Side-chain edits in a minibinder against oligomycin sensitivity conferral protein

The binder covered a largely nonpolar surface where a helix lies beside β-strands and their adjoining loops, with charged residues around the rim. This surface belongs to the target, oligomycin sensitivity conferral protein from Neoptera, a subunit of mitochondrial ATP synthase.

Target sequence: MKPPVPVFGVNGSYATALYSAASNQNALEAVEKDLSKLQSALKEDAKFQDFVRNPIIKRHQKAKVMKNVSSKMSLHPHTANLLQLLAENGRLRNLNGIINTFKRIMVAYRGEVACEVITARELDPVQKQKLEEVLKKFVNANESINLSLKVDPSIMGGIMVSIGDRFVDMSVATKMRKYTKLISIPG

Starting binder sequence: SLPGESKKERKARLRKQALRNLRKAERKAARLFREARKNPKKRRNLIQHAKLTLAVARWMLASVEAMN

Predicted starting complex, target first:
């Protein structure tokens, strides 16, 4: 199966191959879960991060270590095979970029629409649920919302909402410079 | 919250603010609807933007009304 969006470069090639292999076996969600675990390890485990980036370690030694990592983390065979291929081809340092590219493919595959919400205080569950119901009306019936909630007390009160390329600012203390990049990117 | 403000006073202040925001959202939506009539290429996006603006303002008011 081809990815639903074009992707390019080294990261695109590896992410496409992984998507195609996992899609053919209905394993996309399992592979995505594995990649999230690996991305967390890259961020949180300094020894793992250093190993992945170290250019002096021989490729076959990286491959042996990645086999142990795959077993310890109980990775799906397609994820384990990706790690082996990256080690053998000297591309382990690209792992984070490949994961990010695969996640972009999965967003498009699910028909997810990015939605960012900034409030001065954390929303309670009832407020959050009602807001999600409101925002769902602004995507197509076959789409879902990928909601990112942020708390920023500096807006003093109110809410800022971005859904797709639309932006609504109902904040008490508008911090337009702080959020100018968010507004400018889609339009 | 303001110093010394009761729950009732806080709700009333926030309700007044939500109503001001709703009036502003209505004016913005009216401008977006007028622009949508003039611009077929952008019409759907402008209509959705106007409706979103109104929906967020109405959600804010409803949230204040539900406060204890």
């Amino acid at each position: 199966m081809k990815p639903p969006v074009p992707v390019f470069g080294v990261n695109g090639s590896y992410a496409t191959a992984l998507y195609s292999a996992a899609s053919n076996q209905n394993a996309l969600e399992a592979v995505e879960k594995d990649l999230s675990k690996l991305q967390s390890a890259l961020k949180e485990d300094a020894k793992f991060q250093d190993f992945v980036r170290n250019p002096i370690i021989k490729r076959h030694q990286k491959a042996k270590v990645m086999k142990n990592v795959s077993s310890k983390m109980s990775l799906h065979p397609h994820t384990a095979n990706l790690l082996q291929l990256l080690a053998e081809n000297g591309r382990l340092r690209n792992l984070n970029g490949i994961i990010n590219t695969f996640k972009r493919i999965m967003v498009a595959y699910r028909g997810e629409v990015a939605c960012e919400v900034i409030t001065a205080r954390e929303l309670d569950p009832v407020q959050k649920q009602k807001l999600e119901e409101v925002l769902k009306k602004f995507v197509n019936a076959n789409e879902s919302i990928n909601l990112s909630l942020k708390v920023d007390p500096s807006i003093m009160g109110g809410i800022m909402v971005s859904i797709g390329d639309r932006f609504v600012d109902m904040s008490v203390a508008t911090k337009m410079r702080k959020y100018t990049k968010l507004i400018s990117i889609p339009g | 919250s303001l110093p010394g403000e009761s729950k009732k006073e806080r709700k009333a202040r926030l309700r007044k603010q939500a109503l001001r925001n709703l009036r502003k959202a209505e004016r913005k939506a009216a401008r977006l609807f007028r622009e949508a009539r003039k611009n077929p290429k952008k019409r759907r996006n402008l209509i959705q933007h106007a409706k979103l603006t109104l929906a967020v303002a109405r959600w804010m008011l409803a949230s204040v009304e539900a406060m204890n």

All structures and outcomes here were computed, and none was measured in an experiment. The 68-residue binder met the target mainly through its second helix; residues numbered above 100 are the target's. Each variant was made from and compared with the parent sequence, meaning the best design up to that point.

The first edit, A55L, enlarged a second-helix alanine that rested against target Phe138. It was predicted to impair binding severely. No reliable binding pose emerged, suggesting that the space beside the aromatic ring could hold a methyl group but not a leucine.

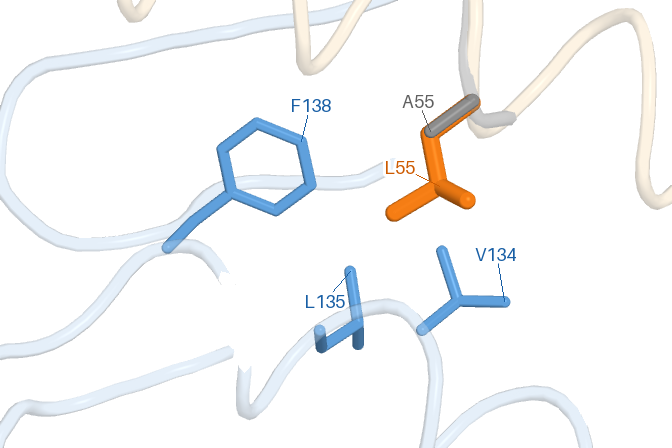
A55L overlaid on the parent pose, with the old side chain gray, the new one orange, and target Val134, Leu135 and Phe138 blue. Throughout, dashed lines are the polar contacts of just the one model drawn; the description keeps to bonds found in a majority of the models.

H49Q and W59L were made together. Binder His49 had hydrogen-bonded to the backbone of target Phe167, while Trp59 had contacted Leu123, Gln127, Lys130, Leu131, Val134 and Ile159 and hydrogen-bonded to the Gln127 backbone. The pair was computed to be strongly unfavorable, leaving the binder's placement uncertain. Loss of the broad indole ring was a plausible cause, although neither edit was isolated.

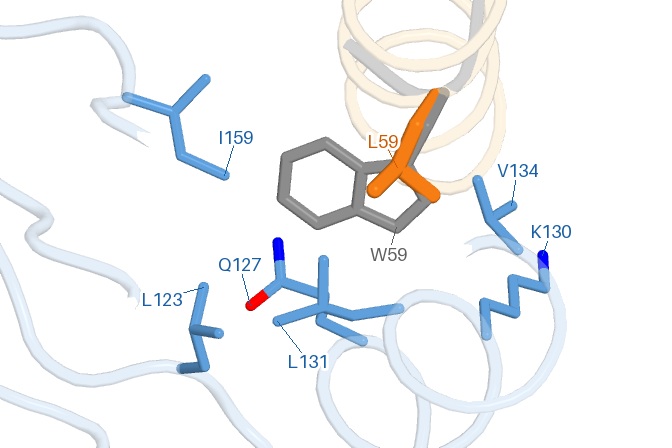
W59L among target Leu123, Gln127, Lys130, Leu131, Val134 and Ile159.

Q48F put an aromatic ring in place of a binder glutamine lying against target Arg166. Predicted binding was greatly impaired, and the complex could not be modelled with confidence. A flexible polar side chain may have suited this charged edge better.

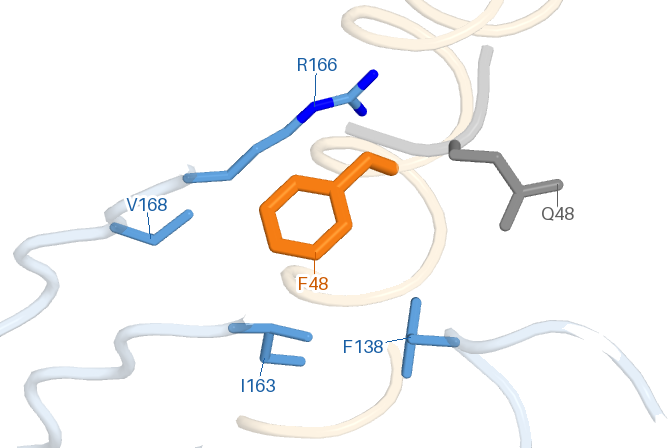
Q48F with target Phe138, Ile163, Arg166 and Val168.

Binder Met60, which touched target Ile159 and Met170, was changed by M60F. This edit was computed to be highly unfavorable and gave no dependable pose. Methionine can bend around its neighbors, and a rigid ring probably could not fit the same space.

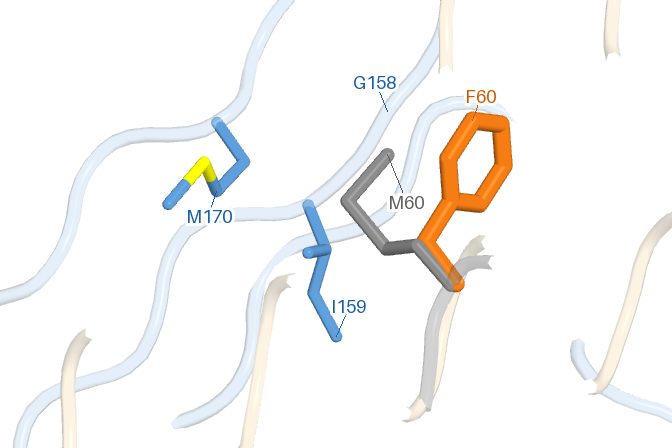
M60F overlaid on the parent pose beside target Gly158, Ile159 and Met170.

L52Q introduced an amide where the binder's leucine had nestled among target Phe138, Ile163, Arg166 and Val168. A large impairment of binding was predicted. The binder found no well-defined position, consistent with the cost of burying a polar group among mostly nonpolar side chains.

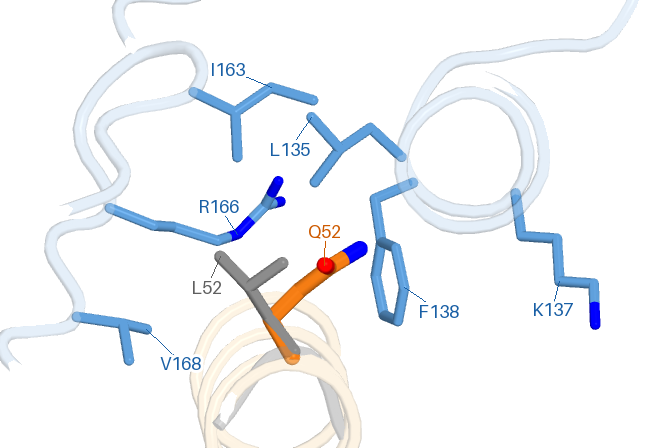
L52Q overlaid on the parent pose near target Phe138, Ile163, Arg166 and Val168.

N45D gave a negative charge to a binder residue that had hydrogen-bonded to target Arg166. The variant was computed to be unfavorable. Although aspartate can form a salt bridge with arginine, Asp45 only grazed Arg166 and the hydrogen bond disappeared. Repulsion from nearby target Asp165 may have contributed.

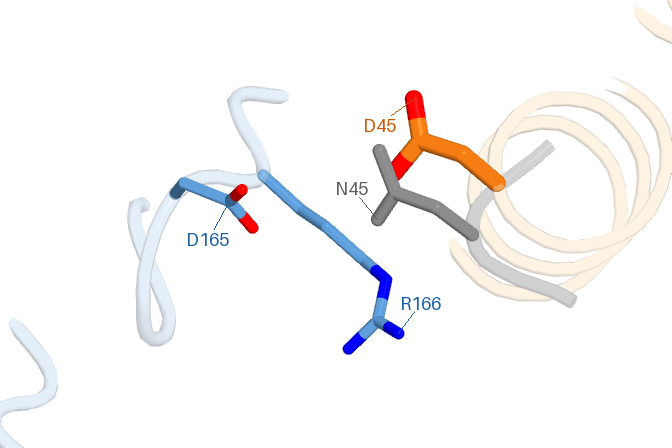
N45D with target Asp165 and Arg166.

M60F was then combined with S63R. Binder Met60 had lain against target Ile159 and Met170, whereas Ser63 had scarcely reached Gln127. Together the edits were predicted to impair binding greatly, and no trustworthy pose resulted. M60F alone had done the same, so the arginine evidently offered no rescue, and its own effect remained unknown.

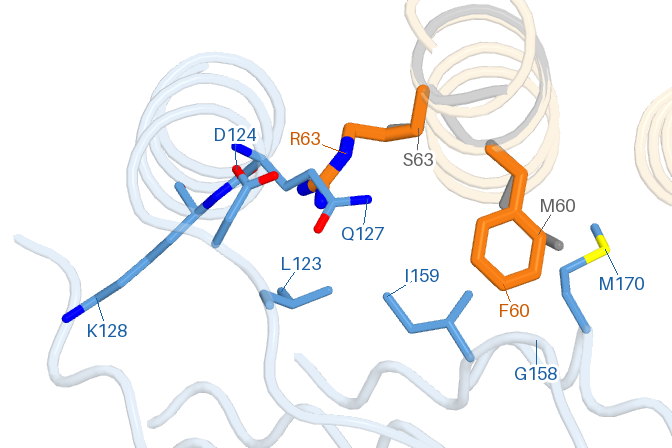
M60F and S63R overlaid on the parent pose near target Asp124, Gln127, Ile159 and Met170.

W59I replaced the binder tryptophan that reached from target Leu123 and Ile159 to the helix bearing Gln127, Lys130, Leu131 and Val134. It was computed to be strongly unfavorable, with the binding geometry left unresolved. A short, branched side chain presumably covered too little of this wide patch.

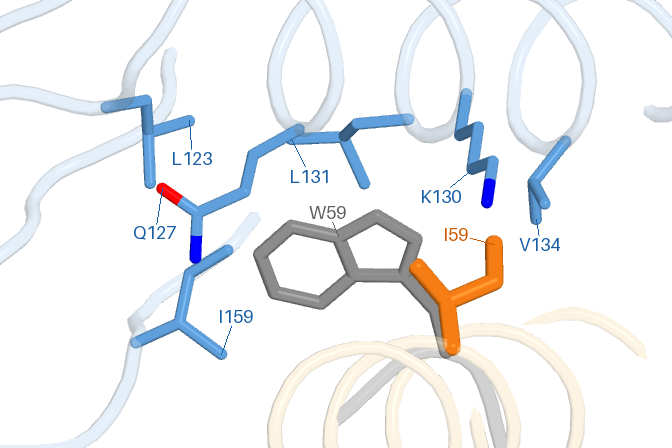
W59I overlaid on the parent pose among target Leu123, Gln127, Lys130, Leu131, Val134 and Ile159.

L52F placed a larger nonpolar residue where binder Leu52 met target Phe138, Ile163, Arg166 and Val168. Binding was predicted to be severely impaired, and the binder could not be placed reliably. Taken with L52Q, this suggested that the pocket selected for size and shape as well as nonpolar character.

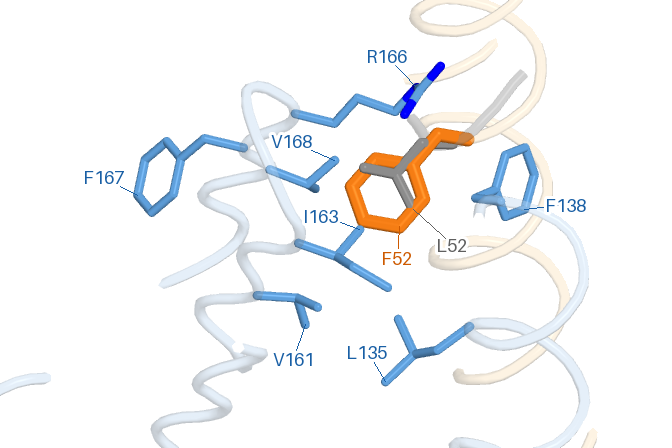
L52F with target Leu135, Phe138, Val161, Ile163, Arg166 and Val168.

T53I altered a second-helix threonine that made only glancing contact with target Val168 and Met170. The edit was predicted to improve binding and was carried into the parent sequence. Ile53 settled against Val168, and binder Val56 gained contact with Met170. Exchanging a hydroxyl for a larger hydrocarbon group probably extended the nonpolar interface.

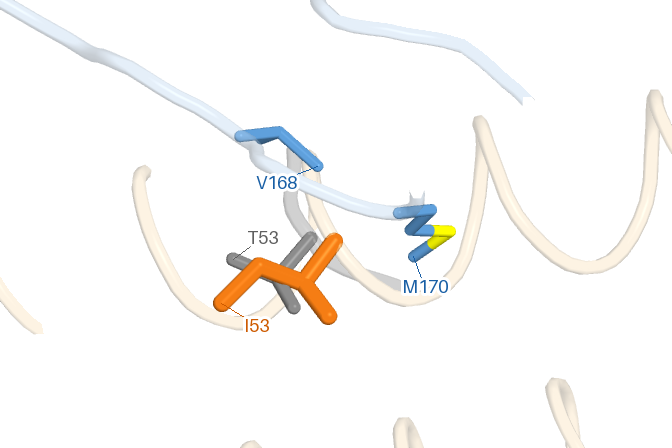
T53I beside target Val168 and Met170.

W59F shrank the ring of binder Trp59, which now contacted target Leu123, Gln127, Lys130, Leu131 and Ile159 and hydrogen-bonded to the Gln127 backbone. The variant was computed to be about neutral and was not kept. Phe59 lost Leu123 and the hydrogen bond but retained the other contacts, while binder Met60 shifted from Met170 to Gly158. Set against the aliphatic replacements, this implied that an aromatic face mattered more than the hydrogen bond.

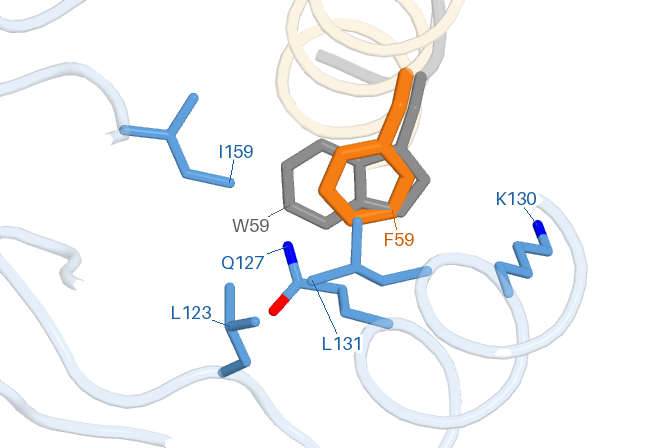
W59F among target Leu123, Gln127, Lys130, Leu131 and Ile159.

K51L removed the charge from a binder residue leaning on target Phe138. Impaired binding was predicted. Leu51 still touched Phe138, so the contacts did not explain the difference.

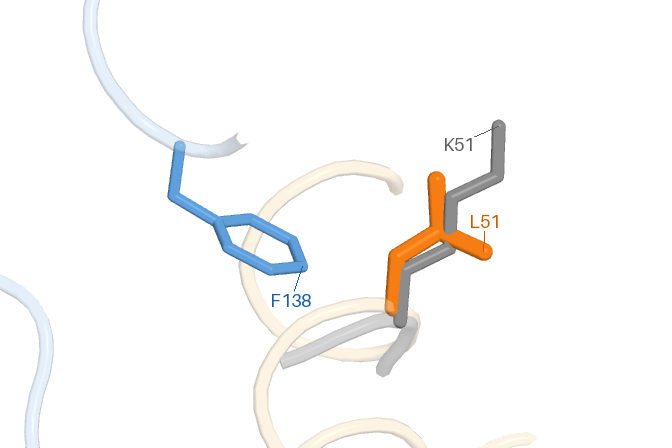
K51L next to target Phe138.

In the first helix, N21A shortened an asparagine that only brushed target Met170 in the parent sequence. This edit was computed to be favorable and was retained. Ala21 touched Met170 just as lightly, while binder His49 gained contact with Arg166. Alanine's greater helix propensity, or the removal of an amide near a nonpolar patch, may have been responsible.

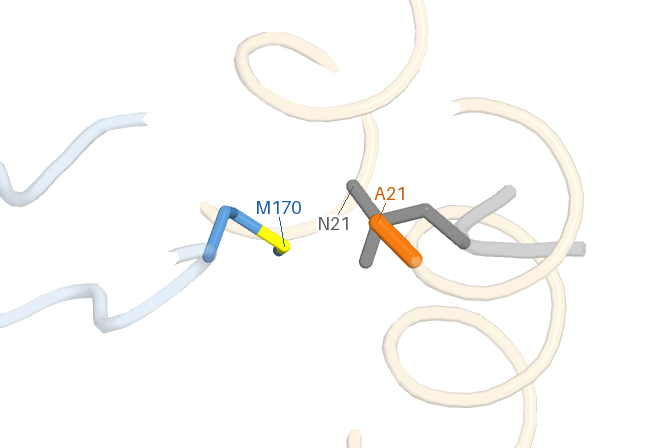
N21A next to target Met170.

R10E and I53W changed both helices at once. Binder Arg10 had sat close to the similarly charged target Arg121, and Ile53 had rested on Val168. The combination was predicted to improve binding, and both edits entered the parent sequence. Glu10 formed a salt bridge with Arg121, and Trp53 spread across Val168, Asp169 and Met170. Elsewhere in the binder, Lys24 gained a hydrogen bond to the Asp169 backbone and Val56 reached Ile159, while Leu52 lost contact with Arg166. Both the switch from repulsion to attraction and the broader packing could have helped, but their contributions were not separated.

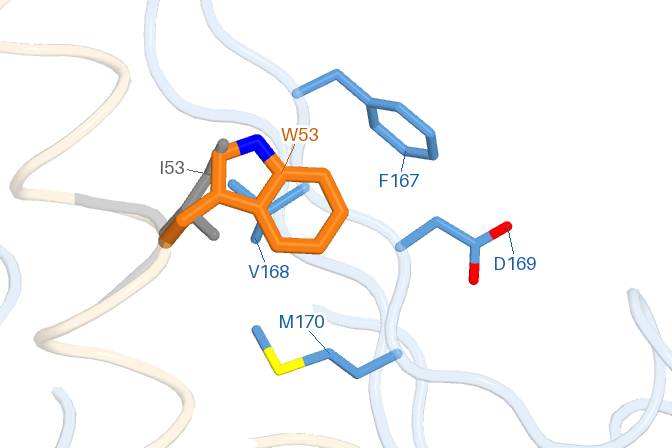
I53W with target Phe167, Val168, Asp169 and Met170.

K24P replaced the first-helix lysine that hydrogen-bonded to the backbone of target Asp169. It was computed to be unfavorable. Pro24 made no lasting target contact, and binder Gln17, Ala21 and Val56 lost their respective contacts with Val172, Met170 and Ile159. Binder Asn45 and Met60 gained packing against Arg166 and Ile159, but Lys28 came near the positive charge of target Lys178. Besides removing the hydrogen bond, proline probably distorted the helix.

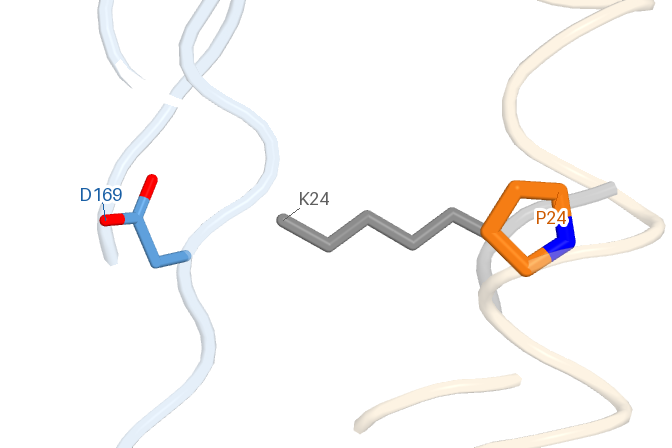
K24P near target Asp169.

A57L added bulk to a second-helix alanine in contact with target Met170. The prediction was a severe impairment of binding, with no convincing pose. As at position 55, the helix seemed to pass too close to the target to admit leucine.

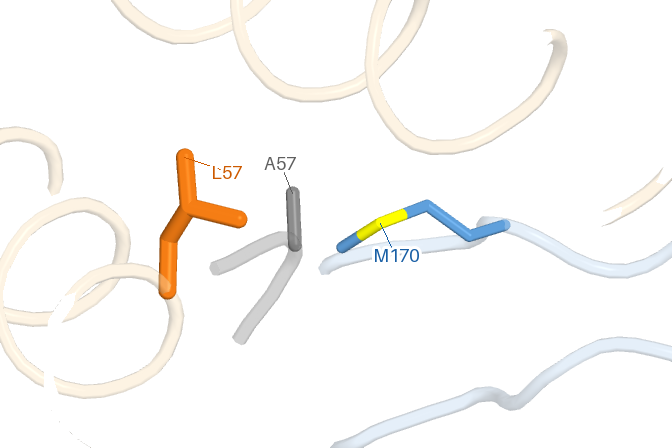
A57L overlaid on the parent pose beside target Met170.

L52V and A57E were paired, changing the binder leucine held by target Phe138, Ile163 and Val168 and the alanine against Met170. This variant was computed to be highly unfavorable, and its docking was uncertain. Valine may have underfilled the pocket, or glutamate may have forced charge and bulk against the methionine; the two could not be told apart.

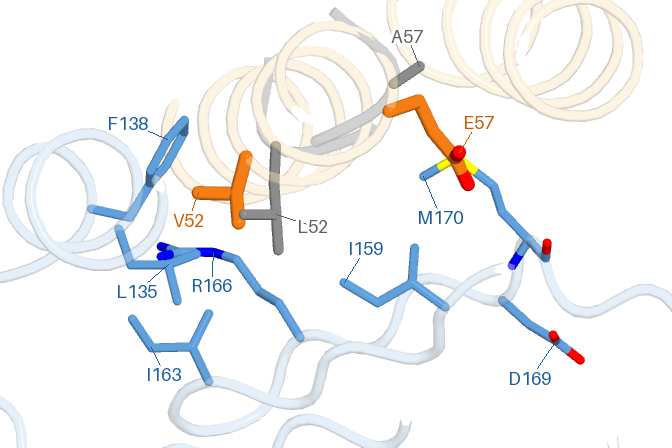
L52V and A57E overlaid on the parent pose near target Phe138, Ile163, Asp169 and Met170.

N45K was combined with L52Q. Binder Asn45 had hydrogen-bonded to target Arg166, and Leu52 had sat among Phe138, Ile163 and Val168. These edits were predicted to impair binding greatly. Lys45 only skimmed Asp165 and Arg166, and binder Val56 lost Ile159. Gln52 kept the leucine's neighbors and added a hydrogen bond to Arg166, which apparently did not offset the burial of an amide and the loss of the Asn45 bond. L52Q alone had been strongly unfavorable in the starting design, so it may have sufficed here.

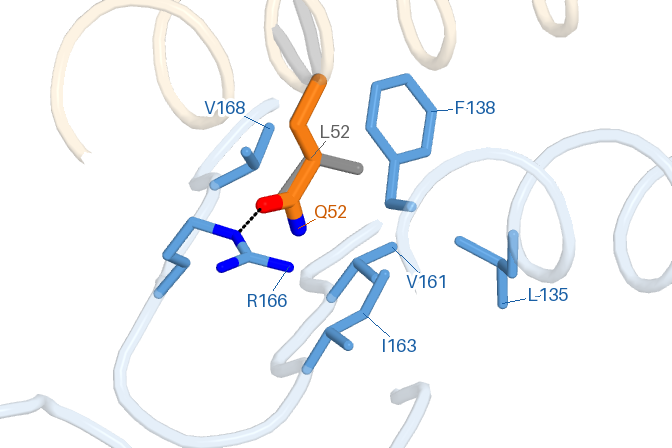
L52Q with target Leu135, Phe138, Val161, Ile163, Arg166 and Val168.

The best design overall carried R10E, N21A and T53W, the last reached by way of isoleucine. It was predicted to bind far better than the starting design, and its interface was modelled with confidence.

Final binder sequence: SLPGESKKEEKARLRKQALRALRKAERKAARLFREARKNPKKRRNLIQHAKLWLAVARWMLASVEAMN

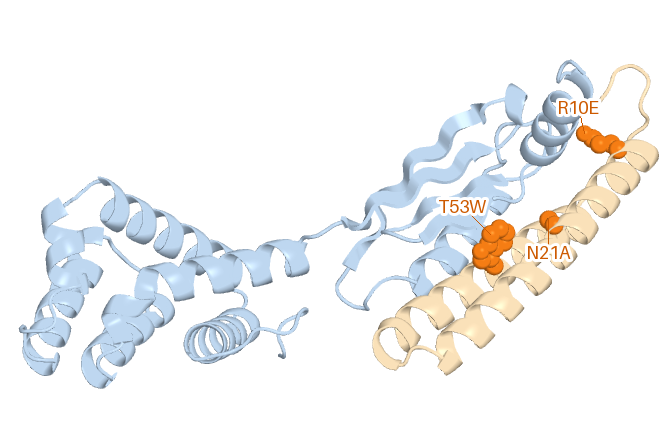
The whole final complex, with the target pale blue, the binder pale orange, and side chains that differ from the start as orange spheres.

The predictions favored a closely fitted nonpolar face on the binder's second helix. This meant leucine at 52 among target Phe138, Ile163 and Val168, a large nonpolar residue at 53 over Val168, and tryptophan or phenylalanine at 59 against the target helix. Small alanines suited 55 and 57, and methionine was preferred to phenylalanine at 60. Binder Val56, never edited, lay in the middle of this face.

Around the rim, the predictions favored keeping binder Asn45 and Gln48 beside target Arg166, Lys51 beside Phe138 and Lys24 at the Asp169 backbone. They also favored alanine at 21 and, at least alongside Trp53, glutamate at 10 opposite Arg121. They argued against extra bulk at 55 or 57, a polar or aromatic residue at 52, an aliphatic residue at 59, a charge at 45, nonpolar replacements at 48 or 51, and proline at 24.